# Nanobody design against 6-carboxy-5,6,7,8-tetrahydropterin synthase

The target is 6-carboxy-5,6,7,8-tetrahydropterin synthase from Actinomycetes.

Target sequence: MYEAGTERGVRAFHTMPDMPPPEGEKHSHDYRLALVVSREQLDEKGMVVDLDVLVGALEDLTKQLQDNDLDEIVAPEIGKEAVTVEDFAHWVHGRIGAAIGTPGATLSVRVYENATEFGGYSGVLA

Starting nanobody, numbered sequentially along the chain: EVQLVESGGGLVQAGGSLRLSCVASGISVSTSLLAWYRQPPGNERDWVATIYRETINYADSVKGRFTVSRDNAKNTLYLQMNSLEPEDTATYYCWDFGNNIWGQGTLVTVSS

In silico complex, binder last:
């Protein structure tokens, strides 16, 4: 599979209501959102995806999230009260996937809360 | 408040042309990531094209027949559809990525 990707950091807030402090209280993480698009065959321009669109979409998305509460932005769209890193990754997948317009390609999203640990979501774009 | 309003749909014979408009308010078409989608009757919405600044990308099924453009002074996004085929029959939507806002759609029917 051919691959193209990008990543960007963003600070955002959330709460895990059924957890003891600090997770059960509003707190922030410095997330790193890592995106990889993959496909079996390059397009007619010799690319996996238009990187200008992928980078621009991620930049715009992180500007929307910066210093905001995921429970107010993400949670309503996924129909949940709290946002795990896996849920966040799935939401990012949906938003970026709809923007980049590469049906049949696979988008992989990893959301890192620190240098090494992540939750992720991968799926074929419709 | 962000709003997108599509217009220009209608009935056209195969081989014909239509130009769709998407008038935006609350955002700027010159800087926003915008897309055209279409929903054929009884089917899911399909991606048609994305425009972001100087970059325009098209679905394979419409390349060479459809052209996206914009008029920044009127804050309007256009979809020029040429060589229309019956499979192009759908409700066409414009979409603003930044706010996740869809227009109400405009119906295009292509008859043989």
């Amino acid at each position: 599979m051919y691959e193209a990707g990008t990543e960007r950091g963003v600070r955002a807030f959330h709460t895990m209501p059924d957890m003891p402090p600090p997770e059960g209280e509003k707190h922030s993480h410095d997330y790193r959102l890592a995106l990889v698009v993959s496909r079996e065959q390059l397009d007619e321009k010799g690319m996996v995806v238009d990187l200008d669109v992928l980078v621009g979409a991620l930049e715009d998305l992180t500007k929307q999230l910066q210093d905001n509460d995921l429970d107010e932005i993400v949670a309503p769209e996924i129909g949940k009260e709290a946002v795990t890193v896996e849920d966040f990754a799935h939401w990012v997948h949906g938003r970026i996937g709809a923007a980049i317009g590469t049906p049949g390609a696979t988008l992989s999203v990893r959301v890192y809360e620190n240098a090494t640990e992540f939750g992720g979501y991968s799926g074929v774009l419709a | 408040e962000v709003q997108l309003v599509e217009s220009g749909g209608g009935l056209v014979q195969a081989g014909g042309s239509l130009r769709l408009s998407c008038v935006a308010s609350g955002i700027s078409v010159s800087t926003s990531l915008l897309a055209w989608y279409r929903q054929p009757p009884g089917n899911e919405r399909d991606w048609v094209a994305t425009i972001y600044r100087e970059t325009i990308n098209y679905a394979d099924s419409v390349k060479g027949r459809f052209t996206v453009s914009r008029d920044n002074a009127k804050n309007t996004l256009y979809l020029q559809m040429n060589s229309l085929e019956p499979e192009d029959t759908a409700t066409y939507y414009c979409w603003d990525f930044g706010n996740n806002i869809w227009g109400q759609g405009t119906l295009v029917t292509v008859s043989s």

All structures and outcomes here are computed predictions, and none has been checked by experiment.

## 1. T55→K and N100→V

Together, T55→K and N100→V are predicted to weaken binding sharply. In the parent, T55 in CDR2 rests against the target's V53, and N100 in CDR3 against its R95. The mutant cannot be placed reliably on the target, and either replacement could be responsible.

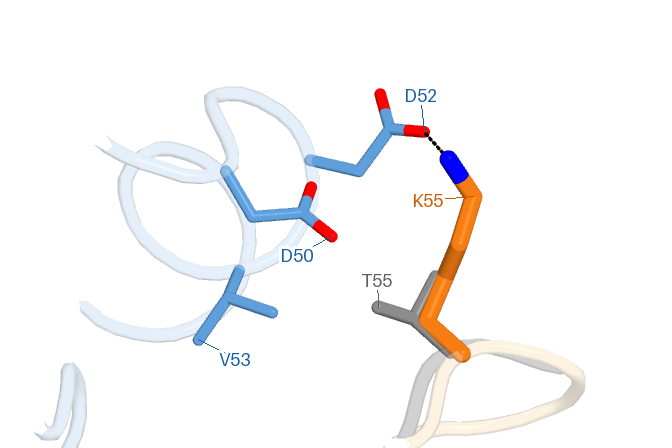
T55→K near the target's D50, D52 and V53, with the old side chain gray, the new one orange and target residues blue. Dashes in these pictures mark polar contacts in a single prediction; a bond that most other predictions lack is treated as absent in the text.

## 2. L33→F

With L33→F in CDR1, the mutant ranks far lower. The leucine sits against the target's helical A57 and A99, while phenylalanine yields no trustworthy complex. Alanines let a partner approach closely, which may leave too little room for a ring.

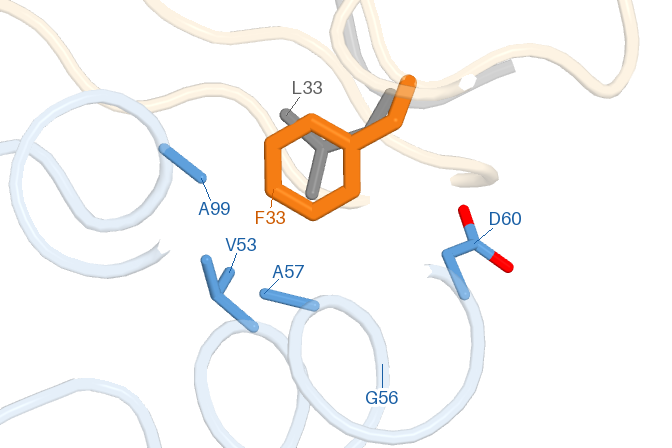
L33→F beside the target's G56, A57 and A99.

## 3. L33→W

L33→W is predicted to impair binding severely. No dependable binding mode emerges, consistent with the still larger indole crowding the space that leucine fills beside the target's A57 and A99.

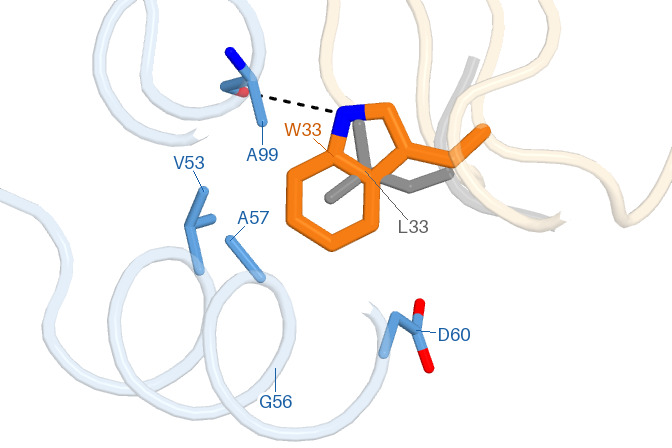
L33→W with the target's A57, D60 and A99.

## 4. L33→I

The L33→I mutant ranks lower than the parent. Isoleucine still meets the target's A57, but exchanges A99 for G56. The two side chains match in size and hydrophobicity, so shape probably matters: leucine branches farther from the backbone and reaches both alanines.

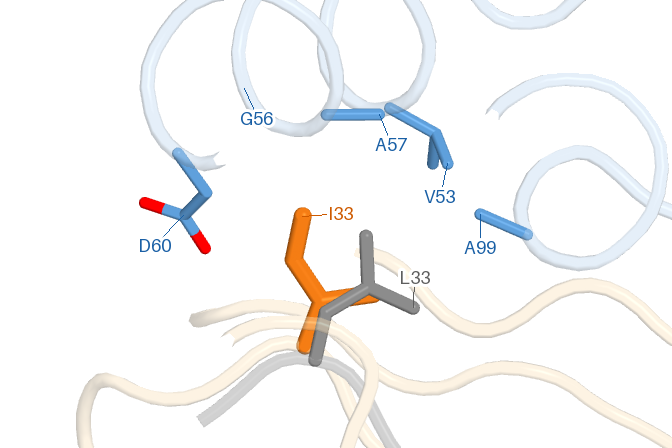
L33→I next to the target's G56, A57 and A99.

## 5. T50→F and N57→R

Predicted binding falls steeply when T50→F and N57→R are combined in CDR2. The parent's T50 hydrogen-bonds to the backbone of the target's A99, and N57 only grazes the target's K45, D50 and V53. The mutant has no well-defined position. Phenylalanine lacks threonine's hydroxyl and both new residues add bulk, but their effects cannot be separated.

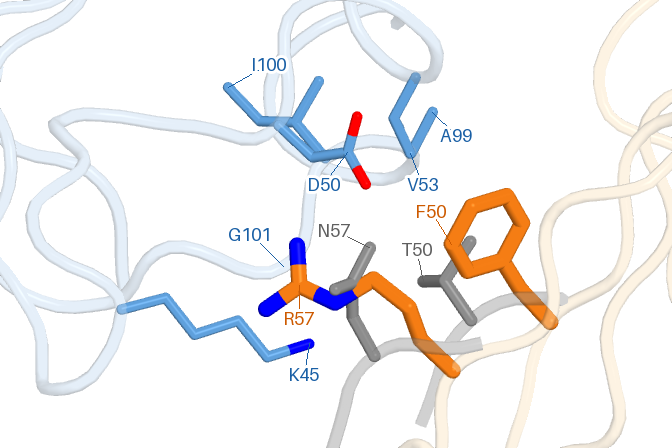
T50→F and N57→R among the target's K45, D50, V53 and A99.

## 6. Y52→K and G98→V

Pairing Y52→K with G98→V is predicted to strengthen binding greatly. In CDR2, Y52 lay against the target's G56, whereas K52 forms a salt bridge with its D60. In CDR3, V98 keeps the glycine's backbone hydrogen bond to the target's Q64, adds one to its R95, and nestles against its D60 and Q64. The binder's unchanged N57 also gains close contact and a hydrogen bond with the target's D50.

Charge pairing and fuller packing are both plausible contributors, though this mutant cannot apportion the credit. It becomes the parent.

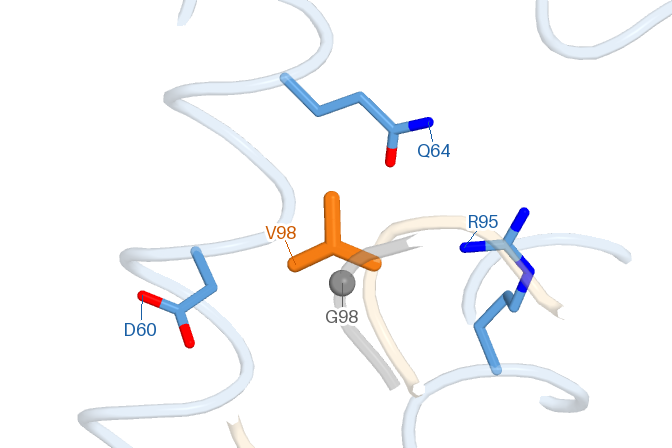
G98→V with the target's D60, Q64 and R95.

## 7. T55→A

T55→A is predicted to improve binding. Threonine leaned on the target's V53, while alanine only skims its D50, D52 and V53. Meanwhile, the binder's K52 gains contact with the target's G56, so trimming the side chain may let CDR2 settle more comfortably against the helix. A55 is carried forward in the new parent, alongside K52 and V98.

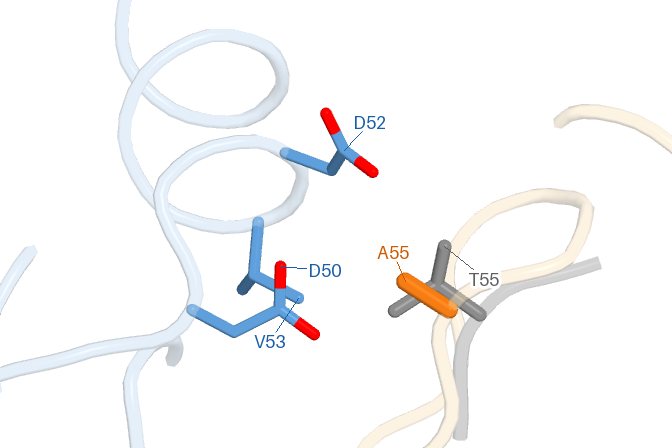
T55→A near the target's D50, D52 and V53.

## 8. F97→K and N100→H

The mutant carrying F97→K and N100→H in CDR3 ranks far lower. The parent's F97 lies among the target's A57, D60, L61, R95, I96 and A99, with a backbone hydrogen bond to R95, which the binder's N100 also touches. No convincing complex forms in the model. A charged lysine seems ill suited to this largely nonpolar site, but the histidine may share the blame.

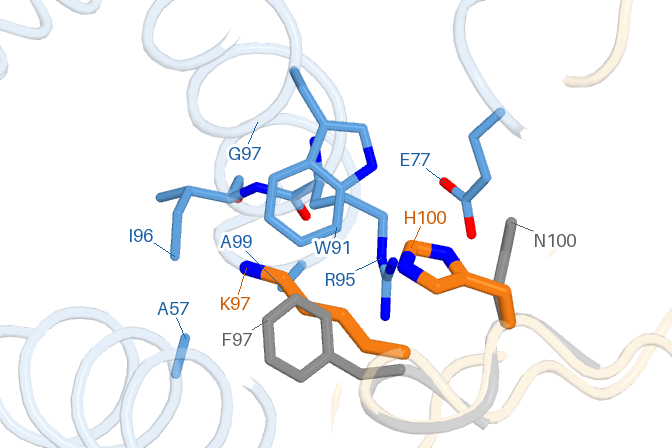
F97→K and N100→H, laid onto the parent's pose, near the target's A57, E77, R95, I96 and A99.

## 9. N100→L

On its own, N100→L is predicted to weaken binding drastically. Asparagine lies against the target's R95, and with leucine the binder's placement becomes uncertain. A small polar amide may suit this charged neighbourhood better, although that contact alone hardly explains so large a loss.

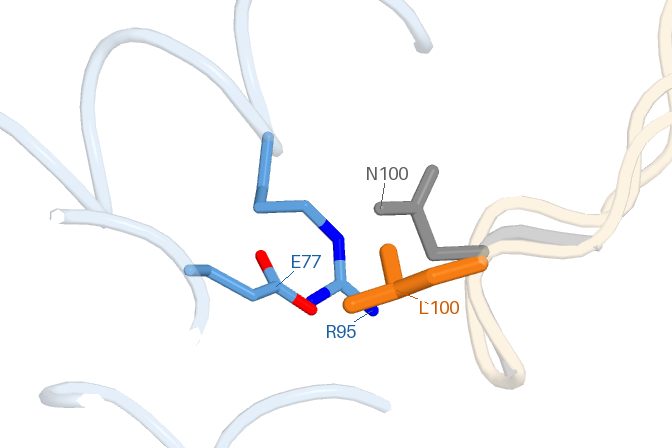
N100→L, laid onto the parent's pose, beside the target's E77 and R95.

## 10. W95→F

Replacing W95 in CDR3 with phenylalanine, W95→F, drops the mutant far below the parent in rank. The indole covers the target's A98 and A99, and the smaller ring gives no reliable docking arrangement. Aromatic character is apparently insufficient, and the breadth of tryptophan may be what counts.

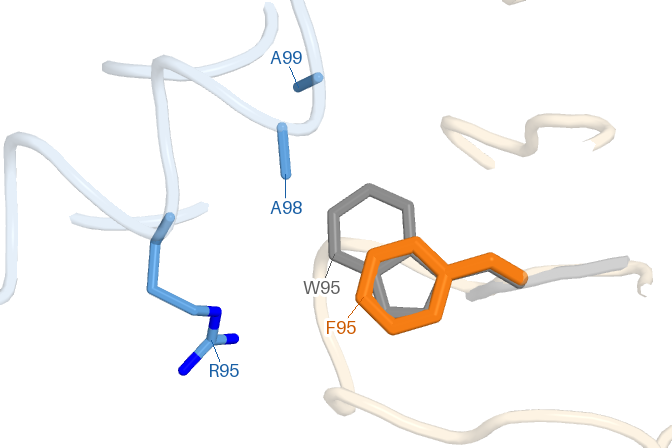
W95→F, laid onto the parent's pose, with the target's R95, A98 and A99.

## 11. N57→F

N57→F is predicted to impair binding. Phenylalanine lies against the target's V49 and D50, and the binder's W47 picks up contact with the target's I100, but asparagine's hydrogen bond to D50 is gone. The extra packing seems a poor exchange for a polar partner beside that aspartate.

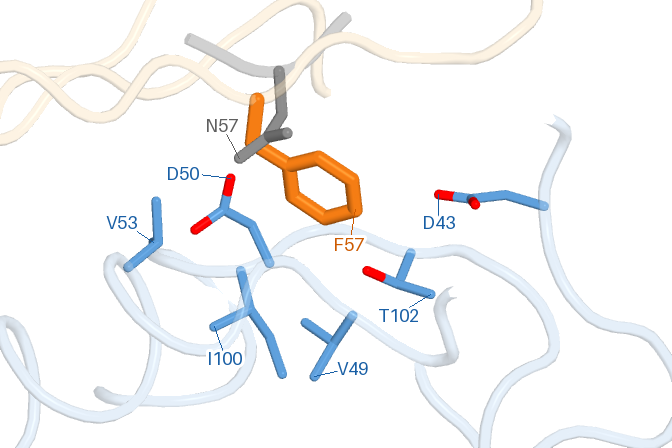
N57→F near the target's V49, D50 and I100.

## 12. L33→D

A large loss of binding is predicted for L33→D. The mutant finds no credible seat on the target. Aspartate would put a charge where leucine meets the methyl groups of the target's A57 and A99, with possible repulsion from its nearby D60.

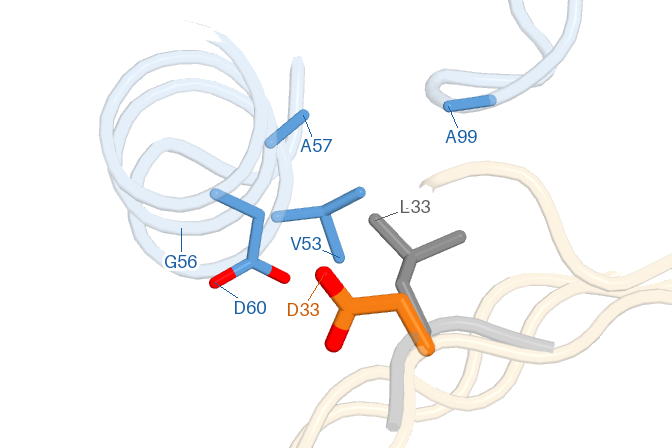
L33→D, laid onto the parent's pose, beside the target's A57, D60 and A99.

## 13. F97→W

F97→W ranks far lower than the parent. Phenylalanine is surrounded by target residues, including A57, L61, I96 and A99, and with tryptophan the modelled interface is no longer dependable. Since the replacement remains aromatic, the likely problem is fitting a larger ring into a snug site.

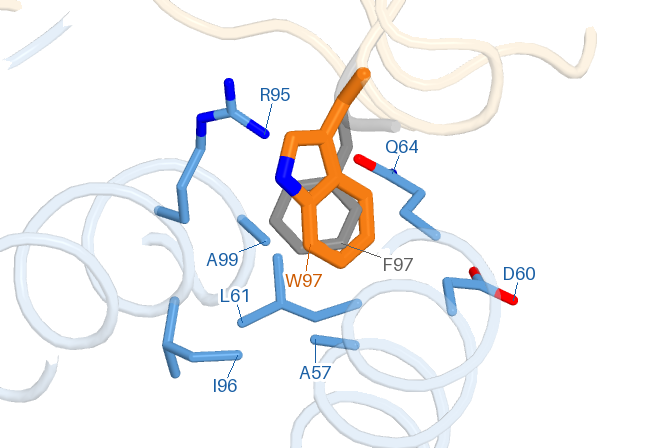
F97→W among the target's A57, L61, R95, I96 and A99.

## 14. L33→G and A55→E

Combining L33→G with A55→E is predicted to impair binding heavily. The resulting complex is too uncertain to interpret. Glycine removes the side chain that meets the target's A57 and A99, while glutamate brings negative charge near its D50 and D52. Either could be costly.

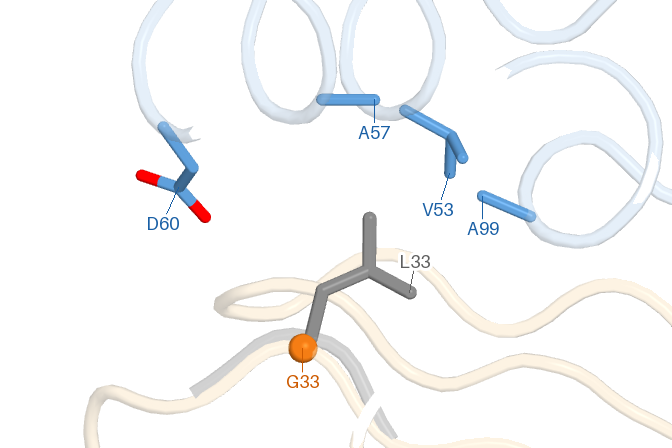
L33→G, laid onto the parent's pose, with the target's V53, A57, D60 and A99.

## 15. K52→A

K52→A leaves predicted binding essentially unchanged. Alanine gives up both the salt bridge to the target's D60 and the contact with its G56, and merely brushes its V53. The salt bridge therefore looks dispensable here. The gain in mutant 6 may owe more to V98, or to removing the tyrosine, though neither was tried alone. The parent keeps K52.

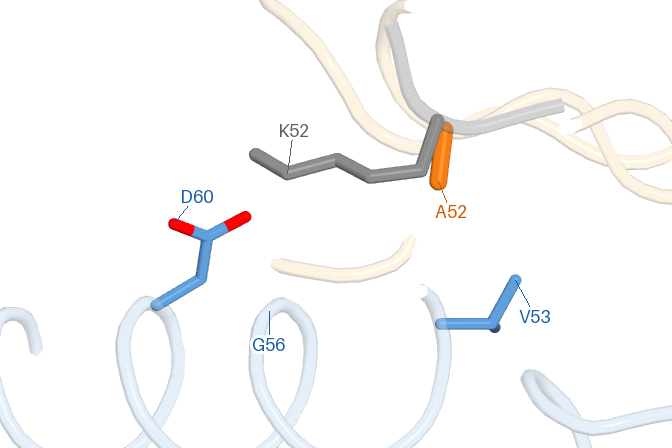
K52→A near the target's V53, G56 and D60.

## 16. N57→K and N100→L

With N57→K and N100→L, the mutant ranks much lower. In the parent, N57 hydrogen-bonds to the target's D50 and N100 meets its R95, but the mutant's contacts cannot be assigned with confidence. N100→L alone already causes a large loss, so this says little about lysine at position 57.

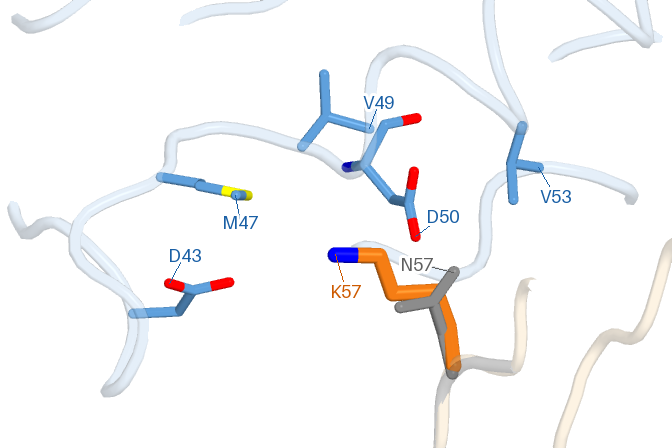
N57→K, laid onto the parent's pose, near the target's D43, D50 and V53.

## 17. W95→T

W95→T is predicted to weaken binding markedly, leaving no reliable model of the complex. Threonine is probably much too small to cover the target's A98 and A99 as the indole does, in keeping with the result for phenylalanine.

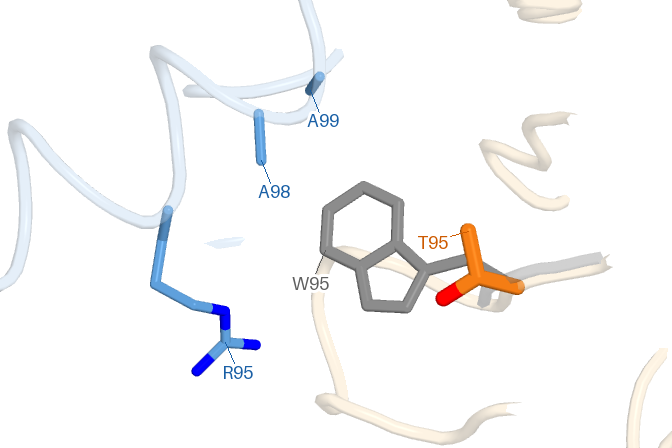
W95→T, laid onto the parent's pose, beside the target's R95, A98 and A99.

## The final design

The best design is mutant 7, carrying Y52→K, T55→A and G98→V. It ranks far higher than the starting nanobody, and its interface is predicted with confidence.

Final sequence: EVQLVESGGGLVQAGGSLRLSCVASGISVSTSLLAWYRQPPGNERDWVATIKREAINYADSVKGRFTVSRDNAKNTLYLQMNSLEPEDTATYYCWDFVNNIWGQGTLVTVSS

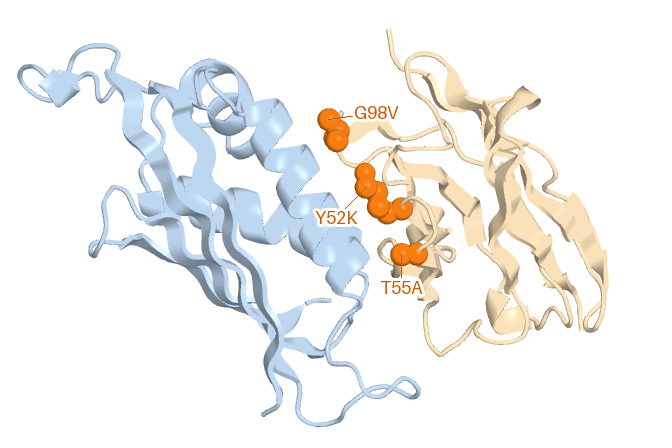
The final complex, with the target pale blue, the binder pale orange and the side chains that differ from the start as orange spheres.

## What this target wants from a binder

The predictions favor closely fitted hydrophobic side chains on the target's alanine-rich helical surface. The binder's L33 spans A57 and A99, its W95 covers A98 and A99, and its F97 fills the site bordered by L61 and I96. Even conservative replacements at these positions rank lower.

Around that core, the models favor asparagine at binder position 57 to hydrogen-bond with the target's D50, asparagine at 100 beside the target's R95, and a small alanine at 55. Valine at 98 adds packing against the target's D60 and Q64, although its benefit is seen only together with Y52→K. Position 52 accepts lysine or alanine about equally.

The binder's Y37 and T50 hydrogen-bond to the target's backbone at A98 and A99, its W47 meets the target's G101 and P103, and its K63 pairs with the target's E44. These contacts persist from start to finish, but none is probed individually.

The predictions argue against larger rings at binder positions 33 and 97, a negative charge at 33, a smaller side chain at 95, and trading the amide at 57 or 100 for a hydrophobic group.